The target is phosphopantetheinyl transferase (holo-ACP synthase) from Desulfosalsimonas propionicica.

Target sequence: MPAVGNDVVDLWADGACGKSRDKRFVCRVLTASEQNRLAESQNPDACLWAMWAAKEAAYKAVSRIFPDISAWPGRYETVFDQAGPARQCAGTVSTPQGAVRMHLDWDENRVHCLGLIGSAGLWQDVTADVLEPAVDVHPEIQPSAKQLSAAARTAAAAAIALHTGLPHALVKIERSRVCQRSAPPVVQINGIEEKIPVSLSHHGRFAAFAFLAPLQAQFAAMCS

Starting nanobody, numbered sequentially along the chain: QVQLVETGGGLVQTGGSLRLSCKASGRSISTDIMGWFRQAPGKERDFVAKILAGGGSTTYADSVKGRFTISRDNASNMVYLLMNNLKPEDTAVYYCAALARLRGAGGIFFSRFYWGQGTQVTVSS

The two are predicted to dock like this:
Amino acid sequence: MPAVGNDVVDLWADGACGKSRDKRFVCRVLTASEQNRLAESQNPDACLWAMWAAKEAAYKAVSRIFPDISAWPGRYETVFDQAGPARQCAGTVSTPQGAVRMHLDWDENRVHCLGLIGSAGLWQDVTADVLEPAVDVHPEIQPSAKQLSAAARTAAAAAIALHTGLPHALVKIERSRVCQRSAPPVVQINGIEEKIPVSLSHHGRFAAFAFLAPLQAQFAAMCS
Amino acid sequence: QVQLVETGGGLVQTGGSLRLSCKASGRSISTDIMGWFRQAPGKERDFVAKILAGGGSTTYADSVKGRFTISRDNASNMVYLLMNNLKPEDTAVYYCAALARLRGAGGIFFSRFYWGQGTQVTVSS
Repeated sequence: MPAVGNDVVDLWADGACGKSRDKRFVCRVLTASEQNRLAESQNPDACLWAMWAAKEAAYKAVSRIFPDISAWPGRYETVFDQAGPARQCAGTVSTPQGAVRMHLDWDENRVHCLGLIGSAGLWQDVTADVLEPAVDVHPEIQPSAKQLSAAARTAAAAAIALHTGLPHALVKIERSRVCQRSAPPVVQINGIEEKIPVSLSHHGRFAAFAFLAPLQAQFAAMCS
Repeated sequence: QVQLVETGGGLVQTGGSLRLSCKASGRSISTDIMGWFRQAPGKERDFVAKILAGGGSTTYADSVKGRFTISRDNASNMVYLLMNNLKPEDTAVYYCAALARLRGAGGIFFSRFYWGQGTQVTVSS
């Protein structure tokens, strides 16, 4: 059963800058191997938050399949070992329920990690983006959590609509209201829940999404 | 850093025509799925049209089918939307959009979604 997760971290949000020097936090969330990687990093904050984003993305993906899986960061271990174009890296996260494939990208302001459960070929069916929603009339005011969540849902729904050719108004990304807790997001088309894995994230100034839907036939026709 | 910039919007009377243009920069669109969305006042952005890269297969929203034509010119890195027989309900900000297949780390490919800042179309009665 394929699944997707994503997580974005604003490196300059409250509580993010300087957090790599918080030894209690580091010991609680990183494995010994990851602590060694942090100690050797030339940019410890970005390194910390990259590993955090990877664990969060992995958890979001694996918890869709295994809802009772532990969320404790110490049960997750990151390996980023496949270098890519500038400011990109690939790898895996070990979880209690197996490994999750990872893709990390970053700049000076944020890190973003994608998680994929399934064959490596399924990366071609992943669509993702990181947004910095503008508050056009108030550039010094950061967006609220509600505004960021809405931006992520709107962009993900638009990408699905472009992908499918369906009216955007029919594409909704909703959370269940069972048990007062937010369930993971689901895609609905014309009120019917679809089997399109979707993941939403927001932090600080940024919102992000990822979804897994077949694009291979369209791109294969273009590339052949 | 891909940018999509829309032009060609404006005020037009019912029954009139406009052609919107979308200039892409920062990458070639020759392998991308391109499209148009619109956002009427007080409404969410809505799908209008898409065009595939290869054979140029097109898909349209029911509300614009037969009136609007999407096309692309890969040599100039442009996408167009020809809008005929315009109606007041076509009044909206129109956004160009792309689904781009990008190379990531580890030799993987995934898609990224982009859209532009939009251009206003106003159809008067």

All structures and binding outcomes here are computed predictions, not measurements.

Trial 1 is A105P/F110L, in the binder's CDR3 loop. Ala105 rests on target Gln88, Cys89 and Ala90, its backbone hydrogen-bonded to His103, while Phe110 lies against target His103, Leu114 and Val126. The pair underperforms the starting design in silico. Pro105 adds target Gly84 but loses the hydrogen bond, and Leu110 misses Val126. Either loss could be responsible.

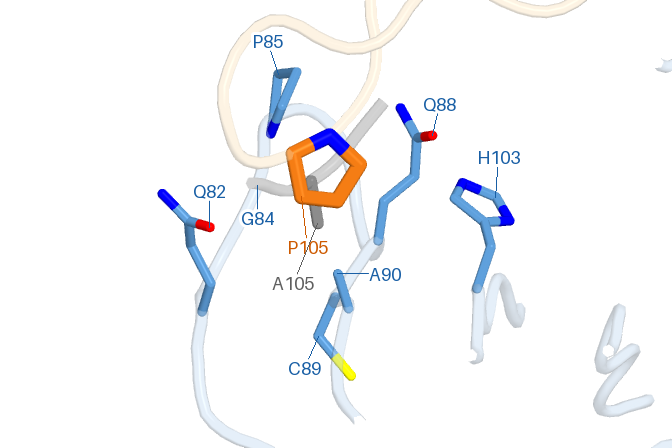
A105P beside target Gln88, Cys89, Ala90 and His103, with the old side chain gray, the new one orange and the target residues blue. The close-ups each come from a single predicted structure, whose polar contacts are dashed; the text goes by what most predictions agree on, which may be fewer bonds.

Trial 2 makes G104F/F109R, also in CDR3. Gly104 only grazes target Pro85, Gln88 and His103, and Phe109 pairs backbone to backbone with target Gln124. This design outperforms the start in silico and becomes the current lead. Phe104 settles against Gln88 and His103, and Arg109 keeps the backbone bond. Binder Arg101 gains a hydrogen bond to the Gln124 backbone, and Phe110 reaches target Trp123. The new ring plausibly covers surface that glycine leaves bare, though the two swaps are not separated here.

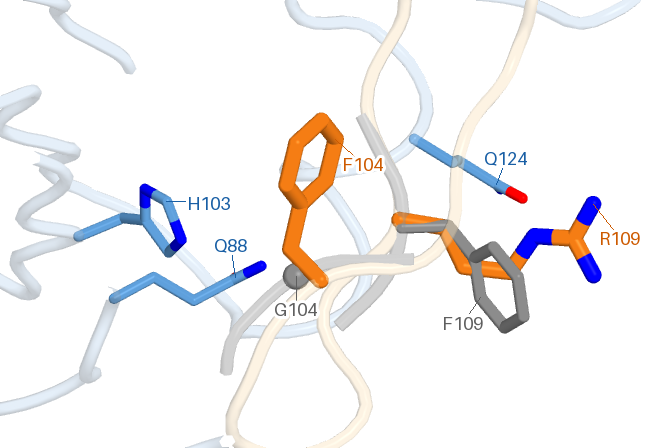
G104F/F109R with target Gln88, His103 and Gln124.

Trial 3 tests L52G/F113L. Leu52 in CDR2 has no lasting target contact, while Phe113 in CDR3 sits on the target helix at Ala158, Ala159 and Leu162. Together the swaps are expected to help, and both are kept. Gly52 stays off the target, and Leu113 retains the alanines while giving up Leu162. These contacts do not explain the gain.

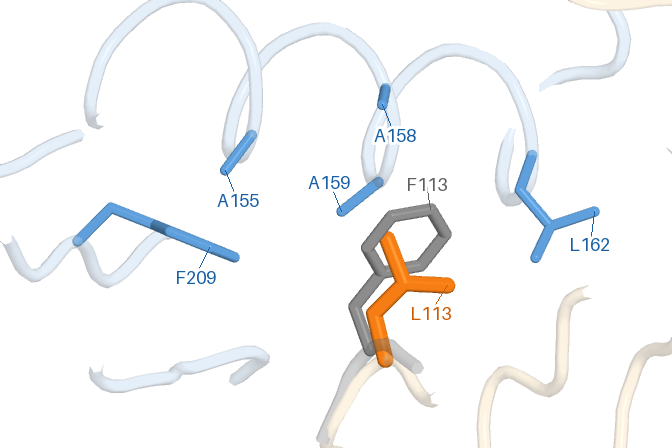
F113L against target Ala158, Ala159 and Leu162.

In trial 4, the CDR3 swaps are I108M/F110L. Ile108 touches target His103 and Trp123, and Phe110 nestles among target His103, Leu114, Trp123, Val126 and Ala128. The variant underperforms the current lead by a wide margin in silico. Met108 trades His103 for target Ala120, and Leu110 keeps only His103. Leucine is probably too small for this mostly nonpolar patch, although the methionine may contribute.

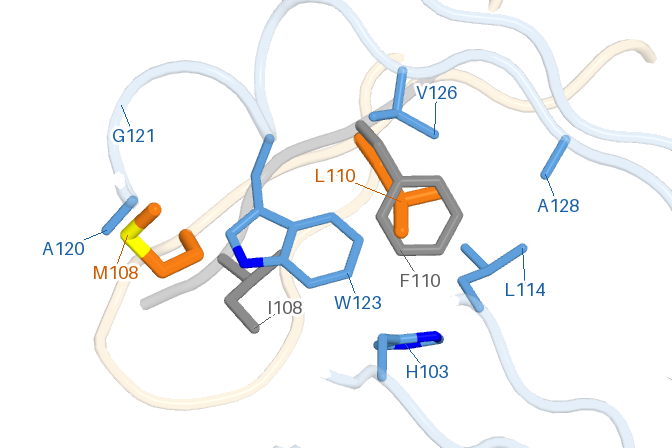
I108M/F110L among target His103, Leu114, Ala120, Trp123, Val126 and Ala128.

Trial 5 introduces G35E/F110Y. Gly35 in CDR1 brushes target Leu162, and Phe110 occupies the patch around target Leu114 and Val126. The combination is expected to hurt badly. No reliable bound arrangement emerges, so new contacts cannot be assigned. Placing a carboxylate or a hydroxyl against nonpolar surface could be costly, as could the added bulk.

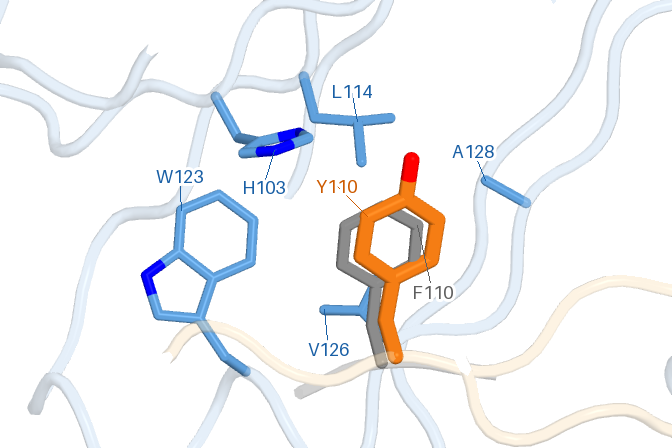
F110Y with target His103, Leu114, Trp123, Val126 and Ala128.

Trial 6 combines G35S/F104S, changing the glycine near target Leu162 and the ring on target Gln88 and His103. In silico, it underperforms the current lead. Ser104 hydrogen-bonds to both Gln88 and His103, and Ser35 presses on Leu162. Meanwhile binder Phe37 loses target Ala161, and binder Lys50 and Thr59 lose target Gly165. The new bonds apparently cannot offset the missing ring, the loosened helix contacts, or both.

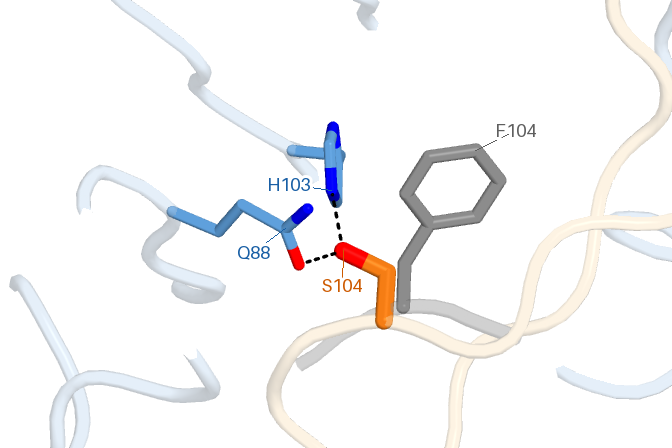
F104S next to target Gln88 and His103.

Trial 7 applies A105P alone. In the current lead, Ala105 touches target Gln88 and Cys89, and its backbone hydrogen-bonds to Gln88. The swap is expected to help and is carried forward. Pro105 keeps both neighbors without the bond, and binder Ile108 gains target Ala90. Proline may stiffen CDR3 in a useful shape. This points to F110L as the liability in trial 1, although the surrounding loop has since changed.

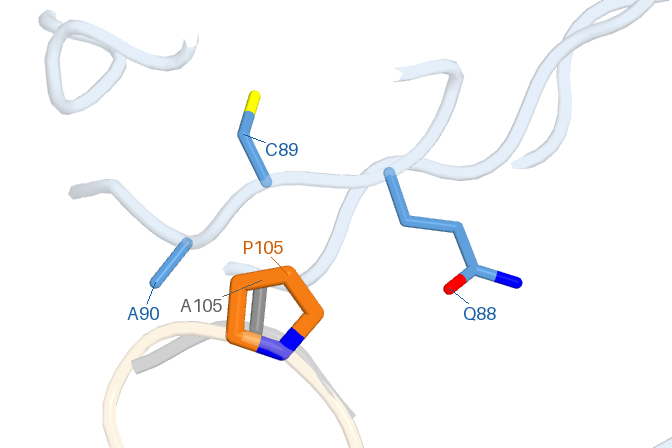
A105P with target Gln88, Cys89 and Ala90.

Trial 8 takes G35S by itself, at the CDR1 glycine that skims target Leu162. It strongly underperforms the current lead in silico. Ser35 meets Leu162 and the binder shifts: framework Phe37 and Phe47 lose target Ala161 and Gly165 respectively, and Asp46 loses its bond to the backbone of target His168. Even a small side chain here seems to push the binder out of position on the helix, consistent with trials 5 and 6.

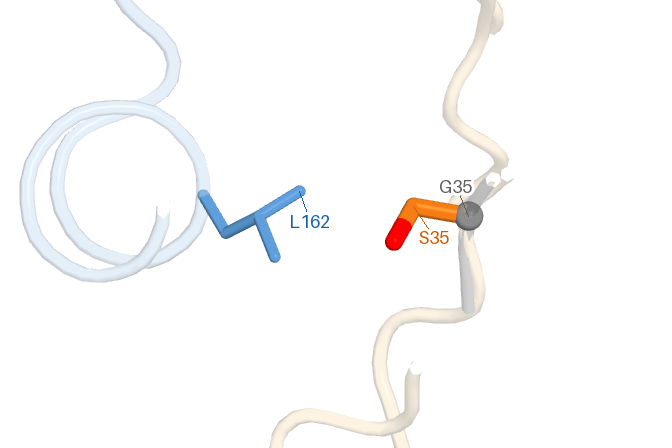
G35S near target Leu162, with the old binder laid onto the new pose.

Trial 9 makes K50H/I108F. Lys50 in CDR2 lies along target Leu162 and Gly165 and hydrogen-bonds to the His163 backbone, while Ile108 touches target Ala90 and Trp123. These swaps are expected to hurt greatly. Both new rings keep the old packing partners, but His50 lacks the hydrogen bond, and binder Phe47 slides toward target Leu166, Pro167 and His168. Lysine's long reach and positive charge probably suit the backbone carbonyls at the helix end, though added bulk at 108 may also matter.

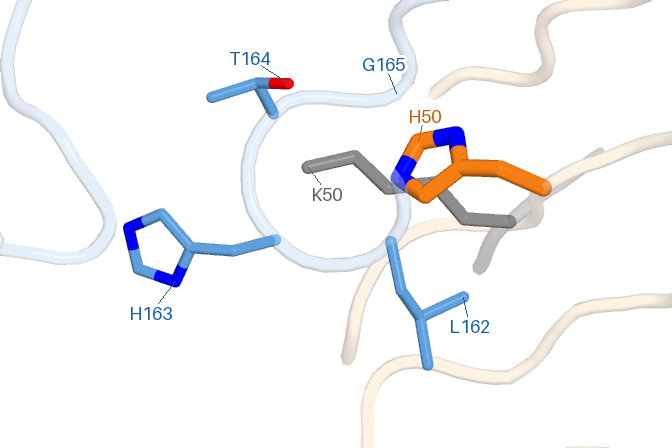
K50H beside target Leu162, His163, Thr164 and Gly165.

Trial 10 tests L99F/G106N in CDR3. Leu99 rests on target Leu162 and His163, and Gly106 scarcely reaches target Ala90. In silico the pair heavily underperforms the current lead. The complex is too uncertain to show new contacts. Phenylalanine may crowd the helix, or the loop may need glycine's flexibility after Pro105.

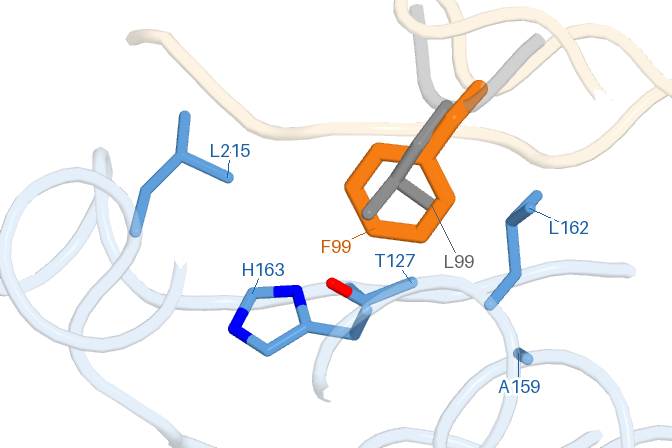
L99F with target Thr127, Ala159, Leu162, His163 and Leu215.

Trial 11, F104G/P105A, restores two starting residues. Phe104 covers target Gln88 and His103, and Pro105 touches target Gln88 and Cys89. The reversal is expected to hurt. Ala105 regains its backbone bond to His103, but Gly104 makes little contact, and binder Ile108 and Phe110 lose target Ala90 and Ala128 respectively. The ring and the proline together appear to help seat the rest of the loop.

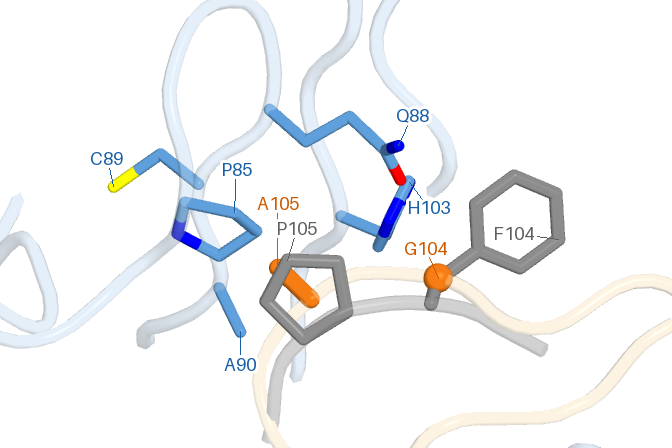
F104G/P105A beside target Pro85, Gln88, Cys89, Ala90 and His103.

Trial 12 is I33T, at a CDR1 residue that leans on target Leu162. It performs about level with the current lead in silico and is not adopted. Thr33 keeps the contact, suggesting that a smaller, more polar branched side chain suffices here.

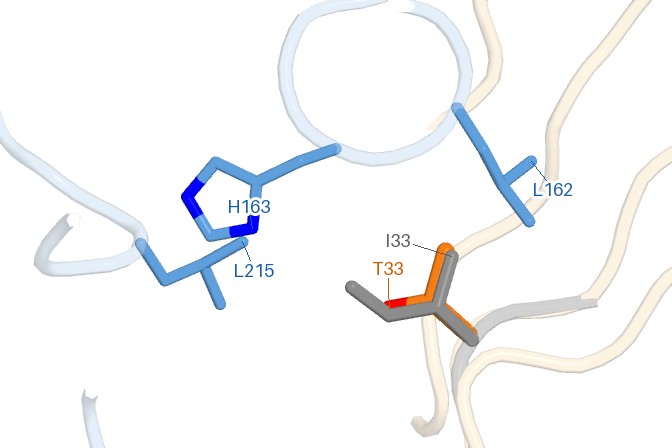
I33T near target Leu162, His163 and Leu215.

Trial 13 makes R112I in CDR3, where Arg112 lies against target Asp129 and forms a salt bridge with it. The swap is expected to make little difference, and arginine stays. Ile112 still touches Asp129 without the charge pairing, so the salt bridge probably adds little, perhaps because water competes for both charges.

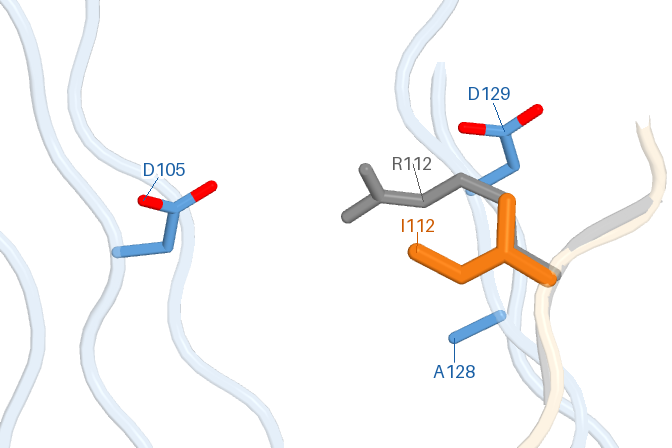
R112I with target Asp105, Ala128 and Asp129.

Trial 14, F104G/F110L, replaces the binder rings on target Gln88 and His103 and in the patch around target Leu114. The result underperforms the current lead severely in silico. Gly104 hardly touches the target, and Leu110 holds only target His103 and Val126. Lost aromatic packing is the likely cause, in line with the other trials that remove either ring.

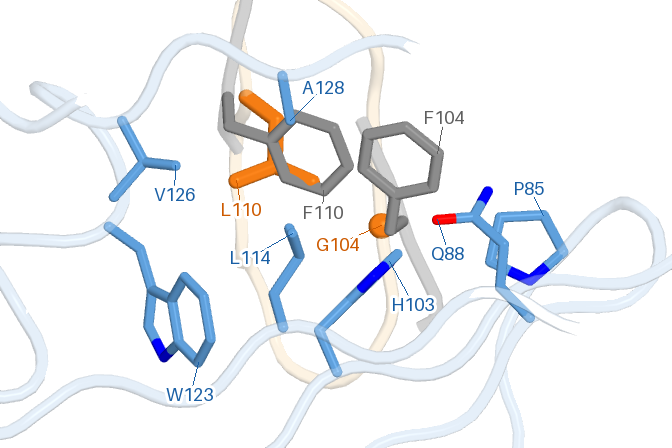
F104G/F110L among target Gln88, His103, Leu114, Trp123, Val126 and Ala128.

Trial 15 introduces R101H/I108E in CDR3. Arg101 hydrogen-bonds to the backbone of target Gln124, and Ile108 contacts target Ala90 and Trp123. The pair is expected to hurt a great deal. His101 has no stable target contact. Glu108 hydrogen-bonds to target His103, while binder Phe110 loses His103 and Leu114. A charge at 108 may disrupt the nonpolar cluster, but its effect cannot be separated from losing the arginine.

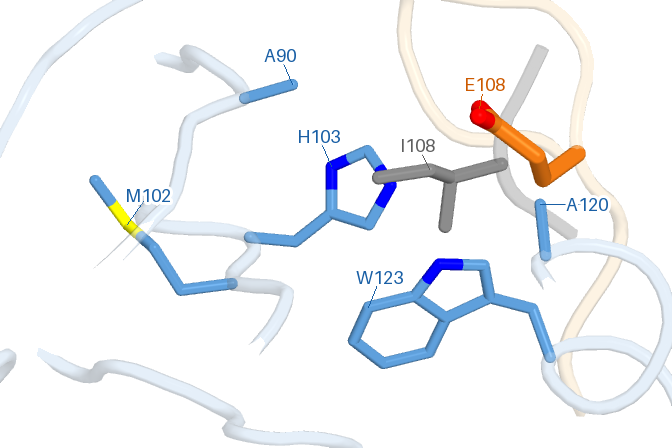
I108E with target Ala90, Met102, His103, Ala120 and Trp123.

The best design is the lead from trial 7, carrying L52G/G104F/A105P/F109R/F113L. It far outperforms the start in silico, and its interface is predicted with confidence.

Final sequence: QVQLVETGGGLVQTGGSLRLSCKASGRSISTDIMGWFRQAPGKERDFVAKIGAGGGSTTYADSVKGRFTISRDNASNMVYLLMNNLKPEDTAVYYCAALARLRFPGGIRFSRLYWGQGTQVTVSS

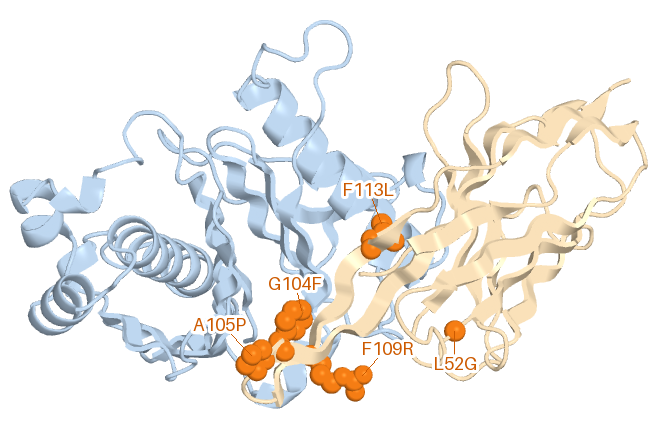
The final complex, with the target pale blue, the binder pale orange and side chains that differ from the start as orange spheres.

The predictions favor a binder that holds both the target's strands and its helix around Leu162. On the strand side, they favor phenylalanine at 110 in the patch formed by target His103, Leu114, Trp123, Val126 and Ala128. It is supported by an aromatic ring at 104, proline at 105 and a branched nonpolar residue at 108. Binder residues 109 and 111 pair through their backbones with target Gln124, Val126 and Ala128, and Arg101 adds a hydrogen bond to Gln124.

At the helix, the favored binder face is nonpolar, built from Phe37, Phe47, Leu99, Leu113 and Trp115. Gly35 leaves room for target Leu162, and Lys50 reaches the backbone of target His163. Threonine at 33 and isoleucine at 112 are tolerated. The clearest thing to avoid is a side chain at binder position 35. On the evidence of paired swaps, the predictions also disfavor leucine or tyrosine at 110, small residues at 104, histidine at 50, and methionine, phenylalanine or glutamate at 108.